Redesigning an antibody against a fish CARD domain, one round at a time

The target is a CARD domain-containing protein from Serrasalmidae, the piranha family, and the stretch used here may be just one domain of it. CARD domains are small helical bundles that typically work by pairing with other proteins.

Target sequence: MVSYLISCCLQSKVFAPKNFVDSIRDQLIQRVSLVMPLADVLKSKEMLQKEAYAIIKAEKTPQDKMRALYDALDTEGRAAKAAFYEALKDQNPHLVKELVNGKIMRNWGQDSACYRKQMLK

The binder is an antibody Fv, a heavy-chain variable domain paired with a light-chain one. Residues are numbered sequentially along each chain as shown.

Starting design: VH: QVQLQQSGAEVKKPGSSVKVSCKASGGTFSEYMMSWVRQAPGQGLEWMGGILLFVDDANYAQKFQGRVTITADESTSTAYMELSSLRSEDTAVYYCAQGELNKPYIEYWGKGTLVTVSS VL: SYVLTQPPSASGTPGQRVAISCSGSNSNIGRNPVHWYQQLPGAAPKLLIYSFNKRASGVPDRFSGSNSGTSASLAISRLQSEDEADYYCAAANPRTFRDVFGGGTKVTVL

This is the structural model for those sequences.
Amino acid sequence: MVSYLISCCLQSKVFAPKNFVDSIRDQLIQRVSLVMPLADVLKSKEMLQKEAYAIIKAEKTPQDKMRALYDALDTEGRAAKAAFYEALKDQNPHLVKELVNGKIMRNWGQDSACYRKQMLK
Amino acid sequence: QVQLQQSGAEVKKPGSSVKVSCKASGGTFSEYMMSWVRQAPGQGLEWMGGILLFVDDANYAQKFQGRVTITADESTSTAYMELSSLRSEDTAVYYCAQGELNKPYIEYWGKGTLVTVSS
Amino acid sequence: SYVLTQPPSASGTPGQRVAISCSGSNSNIGRNPVHWYQQLPGAAPKLLIYSFNKRASGVPDRFSGSNSGTSASLAISRLQSEDEADYYCAAANPRTFRDVFGGGTKVTVL
């Protein structure tokens, strides 16, 4: 099973909301300063449990708040991650645009690099 | 399969505007890039602009910057291209075309919308 | 400033092989994946070849694509009358996400 993924030229479905959210975790930890407004939206949509919200609120730094938020998202699953993406796009539109464009460039560059690797064989 | 249904042919006067629609079916709208490509009579394909539906971000060819607006409505799975300040040389077939955001090529084309600009 | 250059026309008789070149204005441009679109008379374009050499669904194996340095080529073997069409090469600029089309090649079956 995994061997077919090692063949080059496979592009991930990074633009499914869950996959995108997972792929940008480290960027969000470092670059998002206002984490609680995101958590507030998720709580209001019943995508975040009361206990998880309290843990996020209790963290002292934005970085640790985002780490705690991601822990909760990993527990809640795909629907919560989709709701998180929409909140993130609404509240941090320029950051989201930058990260999406970077993923598109990387995927297109990977397709080109895979073709060149096949030609060298 | 993805199908792209474009609005019907239009006849316009110079100086007016046209808004062409392109309704997509058979996929998840937000995972696509929608492009607009025109073809004047007897001429080749000319890229006008496109929209990254995942982030609702439009980009335009320099030639059309300031005259073209590309938008999308996710609730109806419809993209729009509006071209203003029409001239006779804007007479062309206008195609919408769709590709996945993770792929550097267009996979599906609409049937085209003829826009005729005449006095 | 990507420019893709194609010959304006090509011709052959049924059964022959016809090849269409597509060259970039810059050697780095020619290394980006090139795609080919077929436009039958009166029809919308359709994807024929993507990423240099991969056939789109339903495309006969007599259509093939290749790349060499700064150029790409579309070959049509066993030419048939229904292959009479305009053919466009295209590439996407990975930094600007803009599509670039070649000027098109009209293939005539004699």

No laboratory measurements went into this story: structures and binding effects alike are computed predictions.

In the starting model, the heavy chain covers one side of the site. F54 sits among the target's F15, F20, Y85 and V100, while D57 forms a salt bridge with the target's K97. L101, N102 and P104, in the third heavy-chain loop, reach F15, S12 and W108. The light chain takes the other side: P33 rests on S112, S51 hydrogen-bonds to D111, F52 and N67 meet Y115, and A92 and F97 lie against W108. Each round below tests mutations on the working design, meaning the best one so far.

1. What is the expected binding outcome of light-chain F97->Y, relative to the working design? Result: likely comparable, so the starting design remains the working design. F97, in the third light-chain loop, contacts the target's N101, I104 and W108. In the model, Y97 keeps N101 and I104, adds a hydrogen bond to N101, and loses the W108 contact. A plausible reading is that the new polar contact roughly pays for the lost aromatic one.

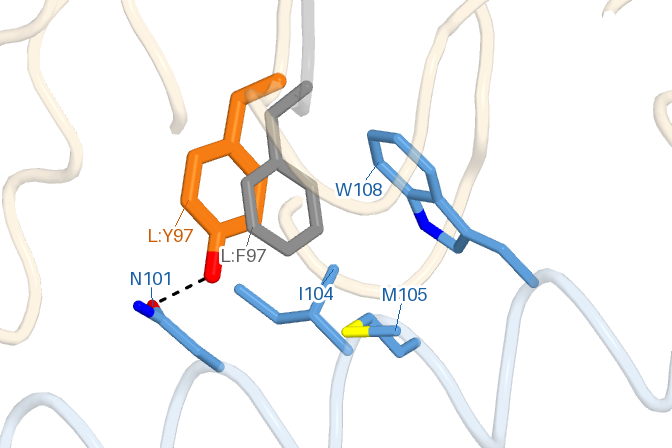
Light-chain F97->Y, with the old side chain in gray, the new one in orange and target residues N101, I104, M105 and W108 in blue. The close-ups each come from a single predicted structure, whose polar contacts are dashed; the text counts only contacts that most of the models share.

2. How do light-chain P33->E and K54->H, made together, alter the interaction between binder and target? Result: it is predicted to be greatly diminished, and the working design stands. P33, in the first light-chain loop, packs against the target's S112; K54, in the second, only grazes C9. With both changed, the model finds no placement it can trust. One likely problem is E33, which brings negative charge close to the target's acidic D111, but the pair was not tested separately.

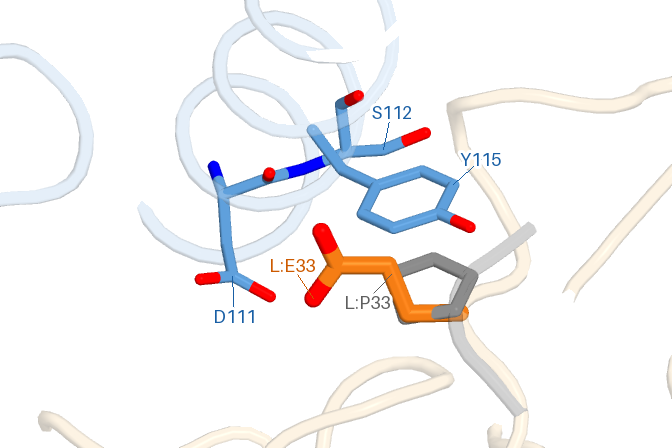
Light-chain P33->E laid onto the earlier design's pose, near target residues D111, S112 and Y115.

3. Do heavy-chain V55->K and light-chain F52->D, as a pair, cost us anything in binding to the target? Result: yes, binding is predicted to be lost by a wide margin, and the working design is unchanged. V55 packs on the target's K97 and V100, and F52 on its Y115. The double mutant has no dependable pose. K55 would put a positive charge beside the target's K97, a likely source of repulsion, while D52 gives up an aromatic contact. Which one does the greater harm can't be told.

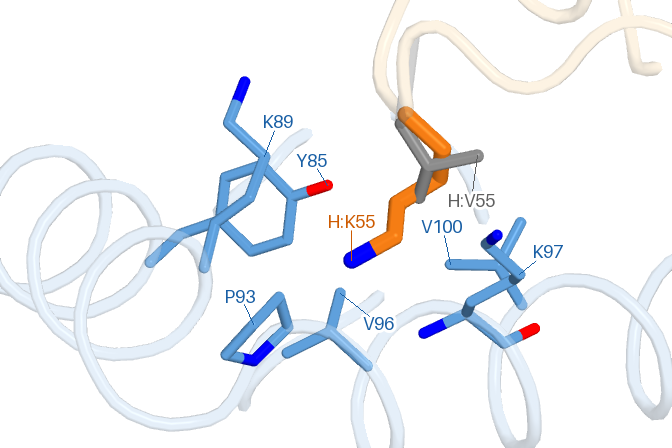
Heavy-chain V55->K laid onto the earlier design's pose, with target residues Y85, K89, P93, V96, K97 and V100.

4. How would light-chain P33->S change the binder's engagement with the target? Result: it is predicted to strengthen engagement by a large step, and this becomes the working design. P33 only packed on the target's S112. S33 hydrogen-bonds to D111 and to the backbone of S112, which probably helps, since serine offers a hydroxyl that proline lacks. Other contacts shift too: heavy-chain E31 reaches A16, D56 forms a salt bridge with K89 and P104 touches D111, while L52 loses I104. The serine may therefore not account for everything.

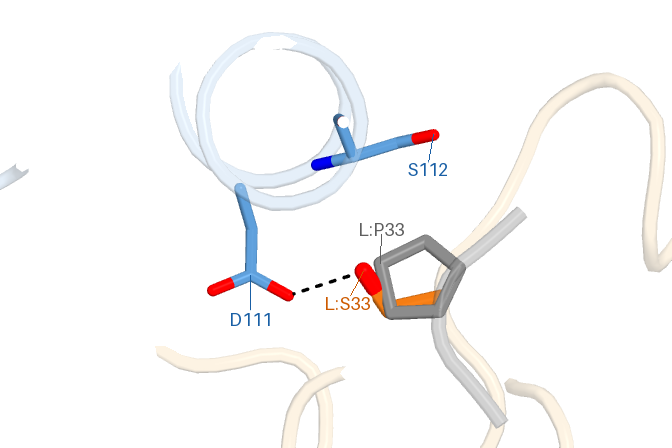
Light-chain P33->S beside target residues D111 and S112.

5. What is the expected binding outcome of heavy-chain F54->M with light-chain S33->A, relative to the working design? Result: likely comparable, so the working design is kept. M54 holds the same contacts as F54, with the target's F15, F20, Y85 and V100, plus backbone hydrogen bonds to Y85 and K89. A33 loses both of serine's hydrogen bonds and hardly meets D111 or S112. Since the prediction holds anyway, those bonds may matter less than they look, or small gains elsewhere, such as heavy-chain L52 on I104, may offset them.

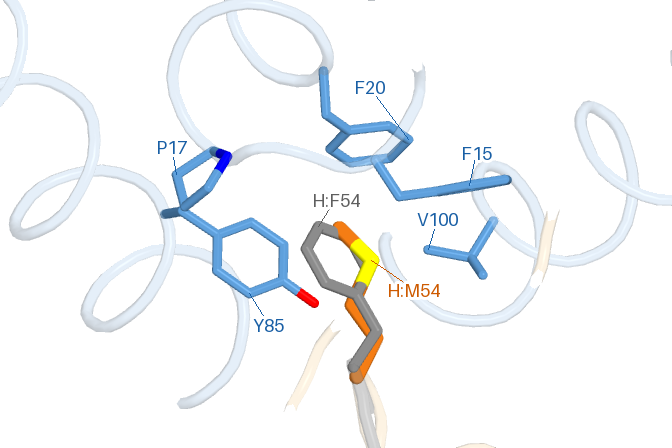
Heavy-chain F54->M among target residues F15, P17, F20, Y85 and V100.

6. How does light-chain D99->Y alter the interaction between binder and target? Result: it is predicted to leave the interaction essentially unaltered, and the working design stays. D99, in the third light-chain loop, has no lasting contact with the target, and Y99 merely brushes W108. The salt bridge between heavy-chain D56 and the target's K89 disappears from the model without a visible penalty, which hints that it contributes little.

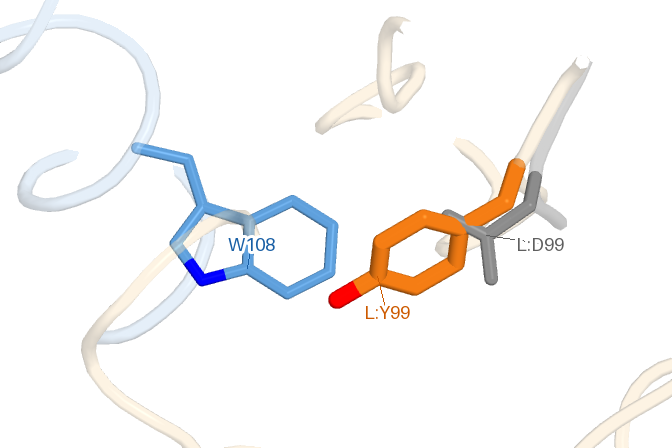
Light-chain D99->Y near target residue W108.

7. Do heavy-chain E31->I and light-chain S33->F together cost us anything in binding to the target? Result: yes, some binding is predicted to be lost, and the working design holds its place. E31, in the first heavy-chain loop, packs on the target's F15 and A16; I31 scarcely reaches F15. F33 gains packing on D111, S112 and Y115 but gives up serine's hydrogen bonds, and light-chain S51 loses its own bond to D111. The bulk of F33 may be disturbing its neighbors, though I31 could share the blame.

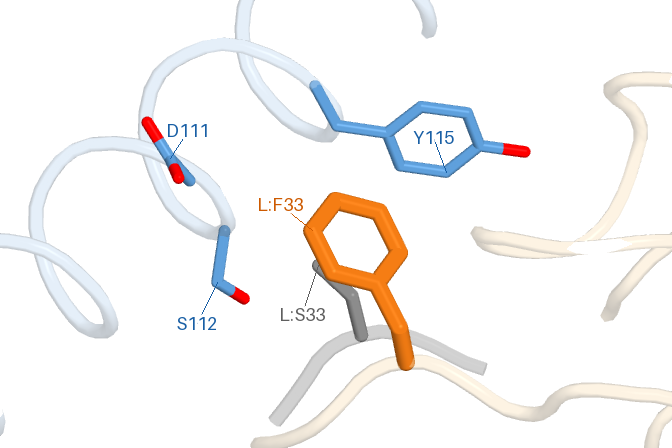
Light-chain S33->F with target residues D111, S112 and Y115.

8. How would light-chain I29->M change the binder's engagement with the target? Result: it is predicted to leave engagement about unchanged, so the working design carries on. I29, in the first light-chain loop, sits at the edge of the site and only just meets the target's R116. M29 has no stable contact at all. Swapping one greasy side chain for another where little is touched would be expected to matter little.

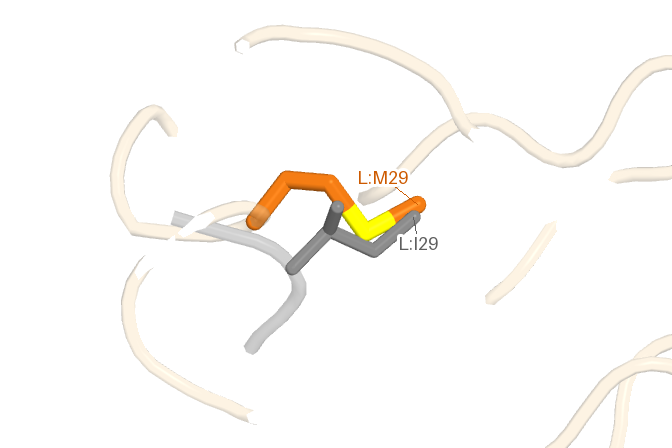
Light-chain I29->M, with no target residue close enough to be drawn.

9. What is the expected binding outcome of light-chain R95->N, relative to the working design? Result: likely impaired, and severely, so the working design is retained. R95, in the third light-chain loop, makes only a glancing contact with the target's M105, yet with N95 the modelled complex loses its reliable pose. The contacts do not explain so large a drop. It is a useful caution: a residue that touches little can still be hard to replace.

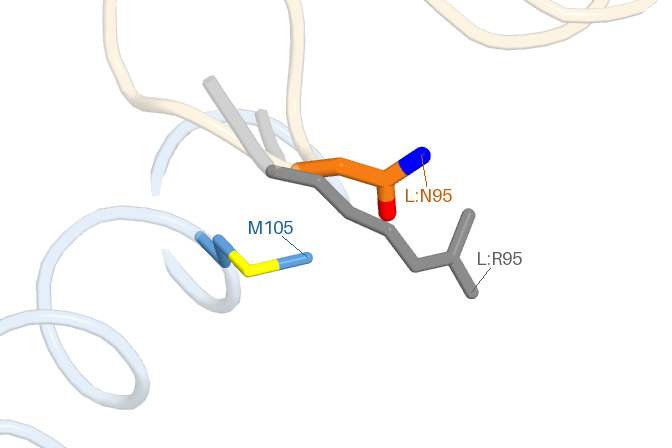
Light-chain R95->N near target residue M105.

10. How do light-chain N32->Y and S33->Q, introduced together, alter the interaction between binder and target? Result: it is predicted to be greatly diminished, and the working design stays put. N32 lightly touches the target's S112, and its neighbor S33 hydrogen-bonds to D111 and the backbone of S112. With the pair in place, no convincing pose remains. Both replacements are larger, so crowding is a reasonable suspicion, although the two effects cannot be separated.

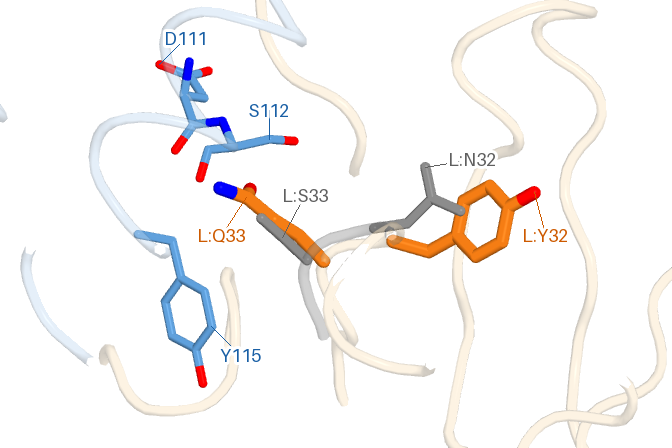
Light-chain S33->Q and N32->Y around target residues D111, S112 and Y115.

11. Does heavy-chain P104->K cost us anything in binding to the target? Result: yes, a large loss of binding is predicted, and the working design remains. P104, in the third heavy-chain loop, packs on the target's W108 and D111. Lysine might have been expected to welcome the acidic D111, but the model cannot place the variant with confidence. Whatever attraction the charge offers, it apparently does not make up for losing proline.

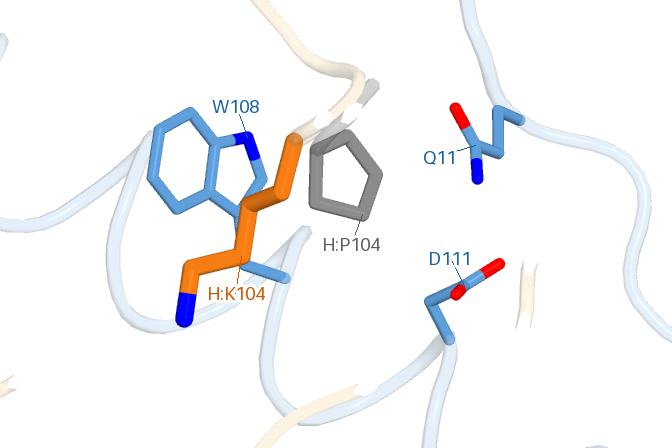
Heavy-chain P104->K laid onto the earlier design's pose, with target residues Q11, W108 and D111.

12. How would heavy-chain P104->M change the binder's engagement with the target? Result: it is predicted to weaken engagement severely, leaving the working design as it was. This replacement is flexible and greasy, a fair candidate for packing on the target's W108, but P104's contacts with W108 and D111 are not replaced by any trustworthy arrangement. Hydrophobic character alone seems not to be enough here.

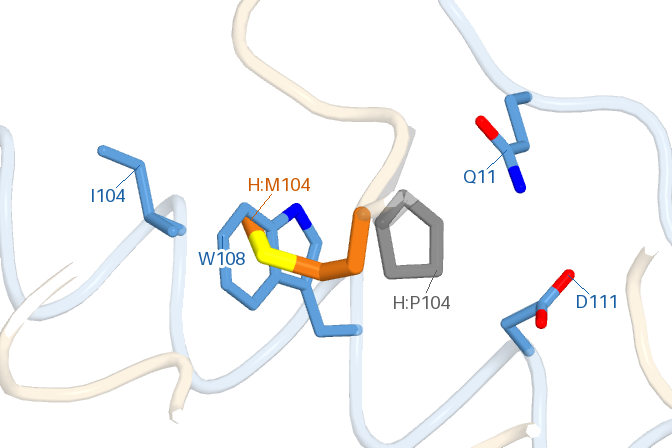
Heavy-chain P104->M laid onto the earlier design's pose, with target residues Q11, I104, W108 and D111.

13. What is the expected binding outcome of heavy-chain P104->T, relative to the working design? Result: likely far worse, so the working design is kept. T104 is close to proline in size, yet again the model has no firm pose to replace the packing on the target's W108 and D111. Charged, greasy and small polar side chains have now all been tried here. What they lack in common is proline's rigidity, which may hold the loop in shape.

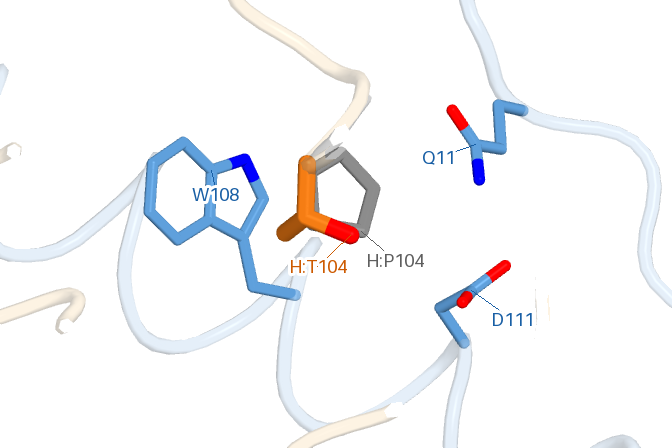
Heavy-chain P104->T laid onto the earlier design's pose, with target residues Q11, W108 and D111.

14. How do heavy-chain N102->E and light-chain R31->K, made together, alter the interaction between binder and target? Result: it is predicted to be enhanced, and the double mutant becomes the working design. N102 hydrogen-bonded to the backbone of the target's S12 and packed on F15. E102 still packs on F15, adds K13, and hydrogen-bonds to the backbone of V14 and F15. Negative charge beside the basic K13 is a likely advantage. K31 keeps arginine's positive charge and gains a backbone hydrogen bond to S112. The two contributions remain unseparated.

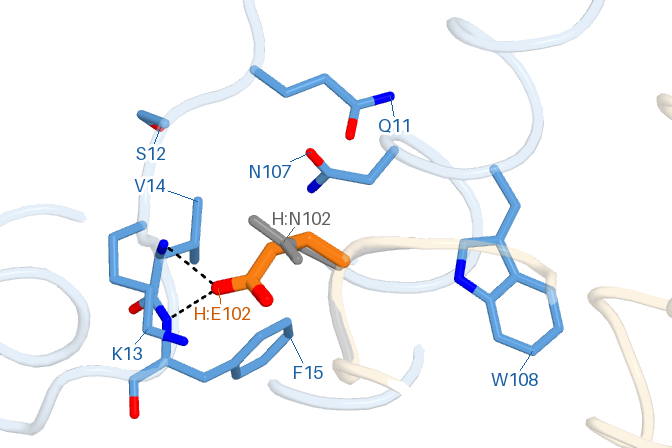
Heavy-chain N102->E with target residues Q11, S12, K13, V14, F15, N107 and W108.

15. Do heavy-chain F54->Y and light-chain S51->H, as a pair, cost us anything in binding to the target? Result: yes, a large loss is predicted, and the working design is unchanged. Y54 keeps most of F54's contacts and adds a hydrogen bond to the backbone of F15, but loses P17. H51 packs on D111 and Y115 in place of serine's hydrogen bond to D111. Heavy-chain P104 also leaves D111. These losses may contribute, but with so much contact surviving, they do not fully explain the size of the fall.

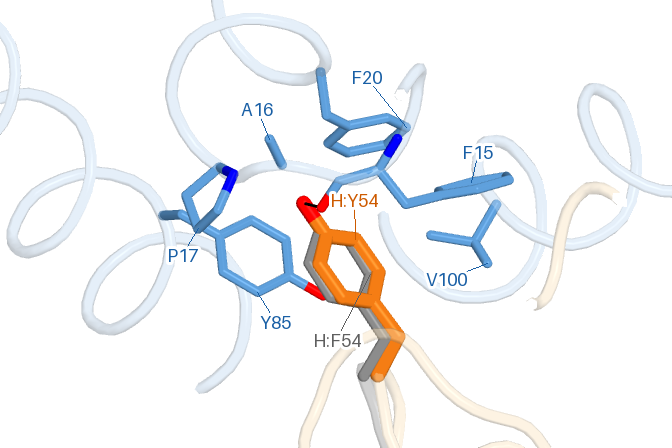
Heavy-chain F54->Y among target residues F15, A16, P17, F20, Y85 and V100.

16. How would light-chain A92->Y change the binder's engagement with the target? Result: it is predicted to weaken engagement severely, so the working design stays. A92, in the third light-chain loop, lies directly against the target's W108. Tyrosine could in principle offer that tryptophan an aromatic partner, but the model gives no credible pose. The likeliest reason is size: a large ring has to fit where only a methyl group sat.

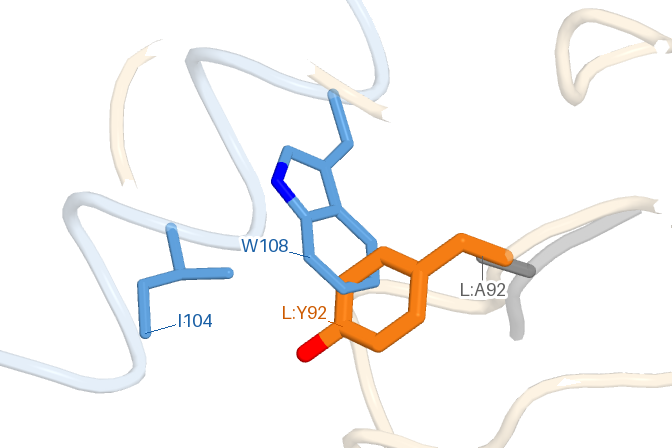
Light-chain A92->Y laid onto the earlier design's pose, with target residues I104 and W108.

17. What is the expected binding outcome of heavy-chain L52->N, relative to the working design? Result: likely improved, and this becomes the working design. L52, in the second heavy-chain loop, packed on the target's I104. N52 only skims V100, N101 and I104, while the nearby F54 picks up A16. On contacts alone this looks like a poor trade, so they do not really explain the gain. Perhaps a polar side chain is simply more at ease in a spot that is not tightly packed.

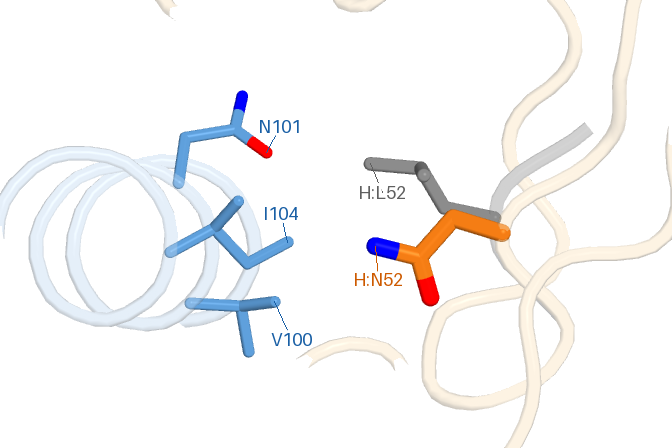
Heavy-chain L52->N near target residues V100, N101 and I104.

The round 17 design is the overall best, predicted to be far better than the start. It carries heavy-chain L52->N and N102->E with light-chain P33->S and R31->K.

Final design: VH: QVQLQQSGAEVKKPGSSVKVSCKASGGTFSEYMMSWVRQAPGQGLEWMGGINLFVDDANYAQKFQGRVTITADESTSTAYMELSSLRSEDTAVYYCAQGELEKPYIEYWGKGTLVTVSS VL: SYVLTQPPSASGTPGQRVAISCSGSNSNIGKNSVHWYQQLPGAAPKLLIYSFNKRASGVPDRFSGSNSGTSASLAISRLQSEDEADYYCAAANPRTFRDVFGGGTKVTVL

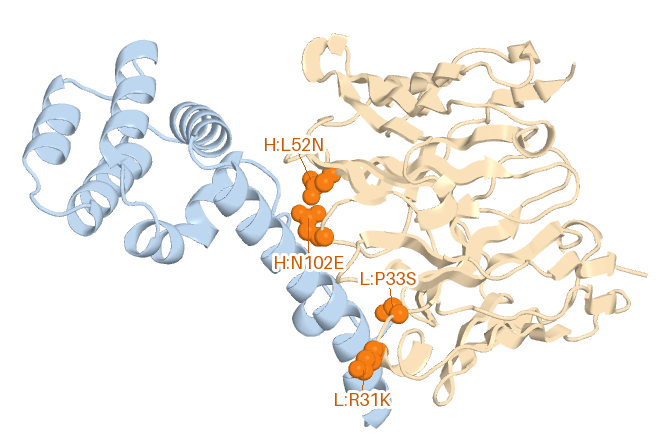
The whole final complex, with the target in pale blue, the binder in pale orange and the side chains that differ from the start as orange spheres.

What does this target want from a binder? The predictions favor a large hydrophobic side chain at heavy-chain 54, set among F15, F20, Y85 and V100. Phenylalanine serves well and methionine seems tolerated, while tyrosine is doubtful, having failed only alongside another mutation. Next to it, V55 and D57 suit K97, one by packing and the other by a salt bridge; adding positive charge there looks unwise. Acidic residues at heavy-chain 31 and 102 suit the basic K13, though both were tested only in pairs.

Around W108, the predictions favor keeping proline at heavy-chain 104, where three quite different replacements failed, and a small residue at light-chain 92. Light-chain 97 accepts either phenylalanine or tyrosine. Near D111 and S112, light-chain 33 should be small: serine is clearly preferred to proline, and alanine may do nearly as well, while the larger or acidic choices all fared badly, if always in company. Keeping S51 near D111 and F52 on Y115 also looks prudent. Finally, contact is not the whole story. R95 barely meets the target yet could not become asparagine, while N52 improves the prediction with hardly any contact at all.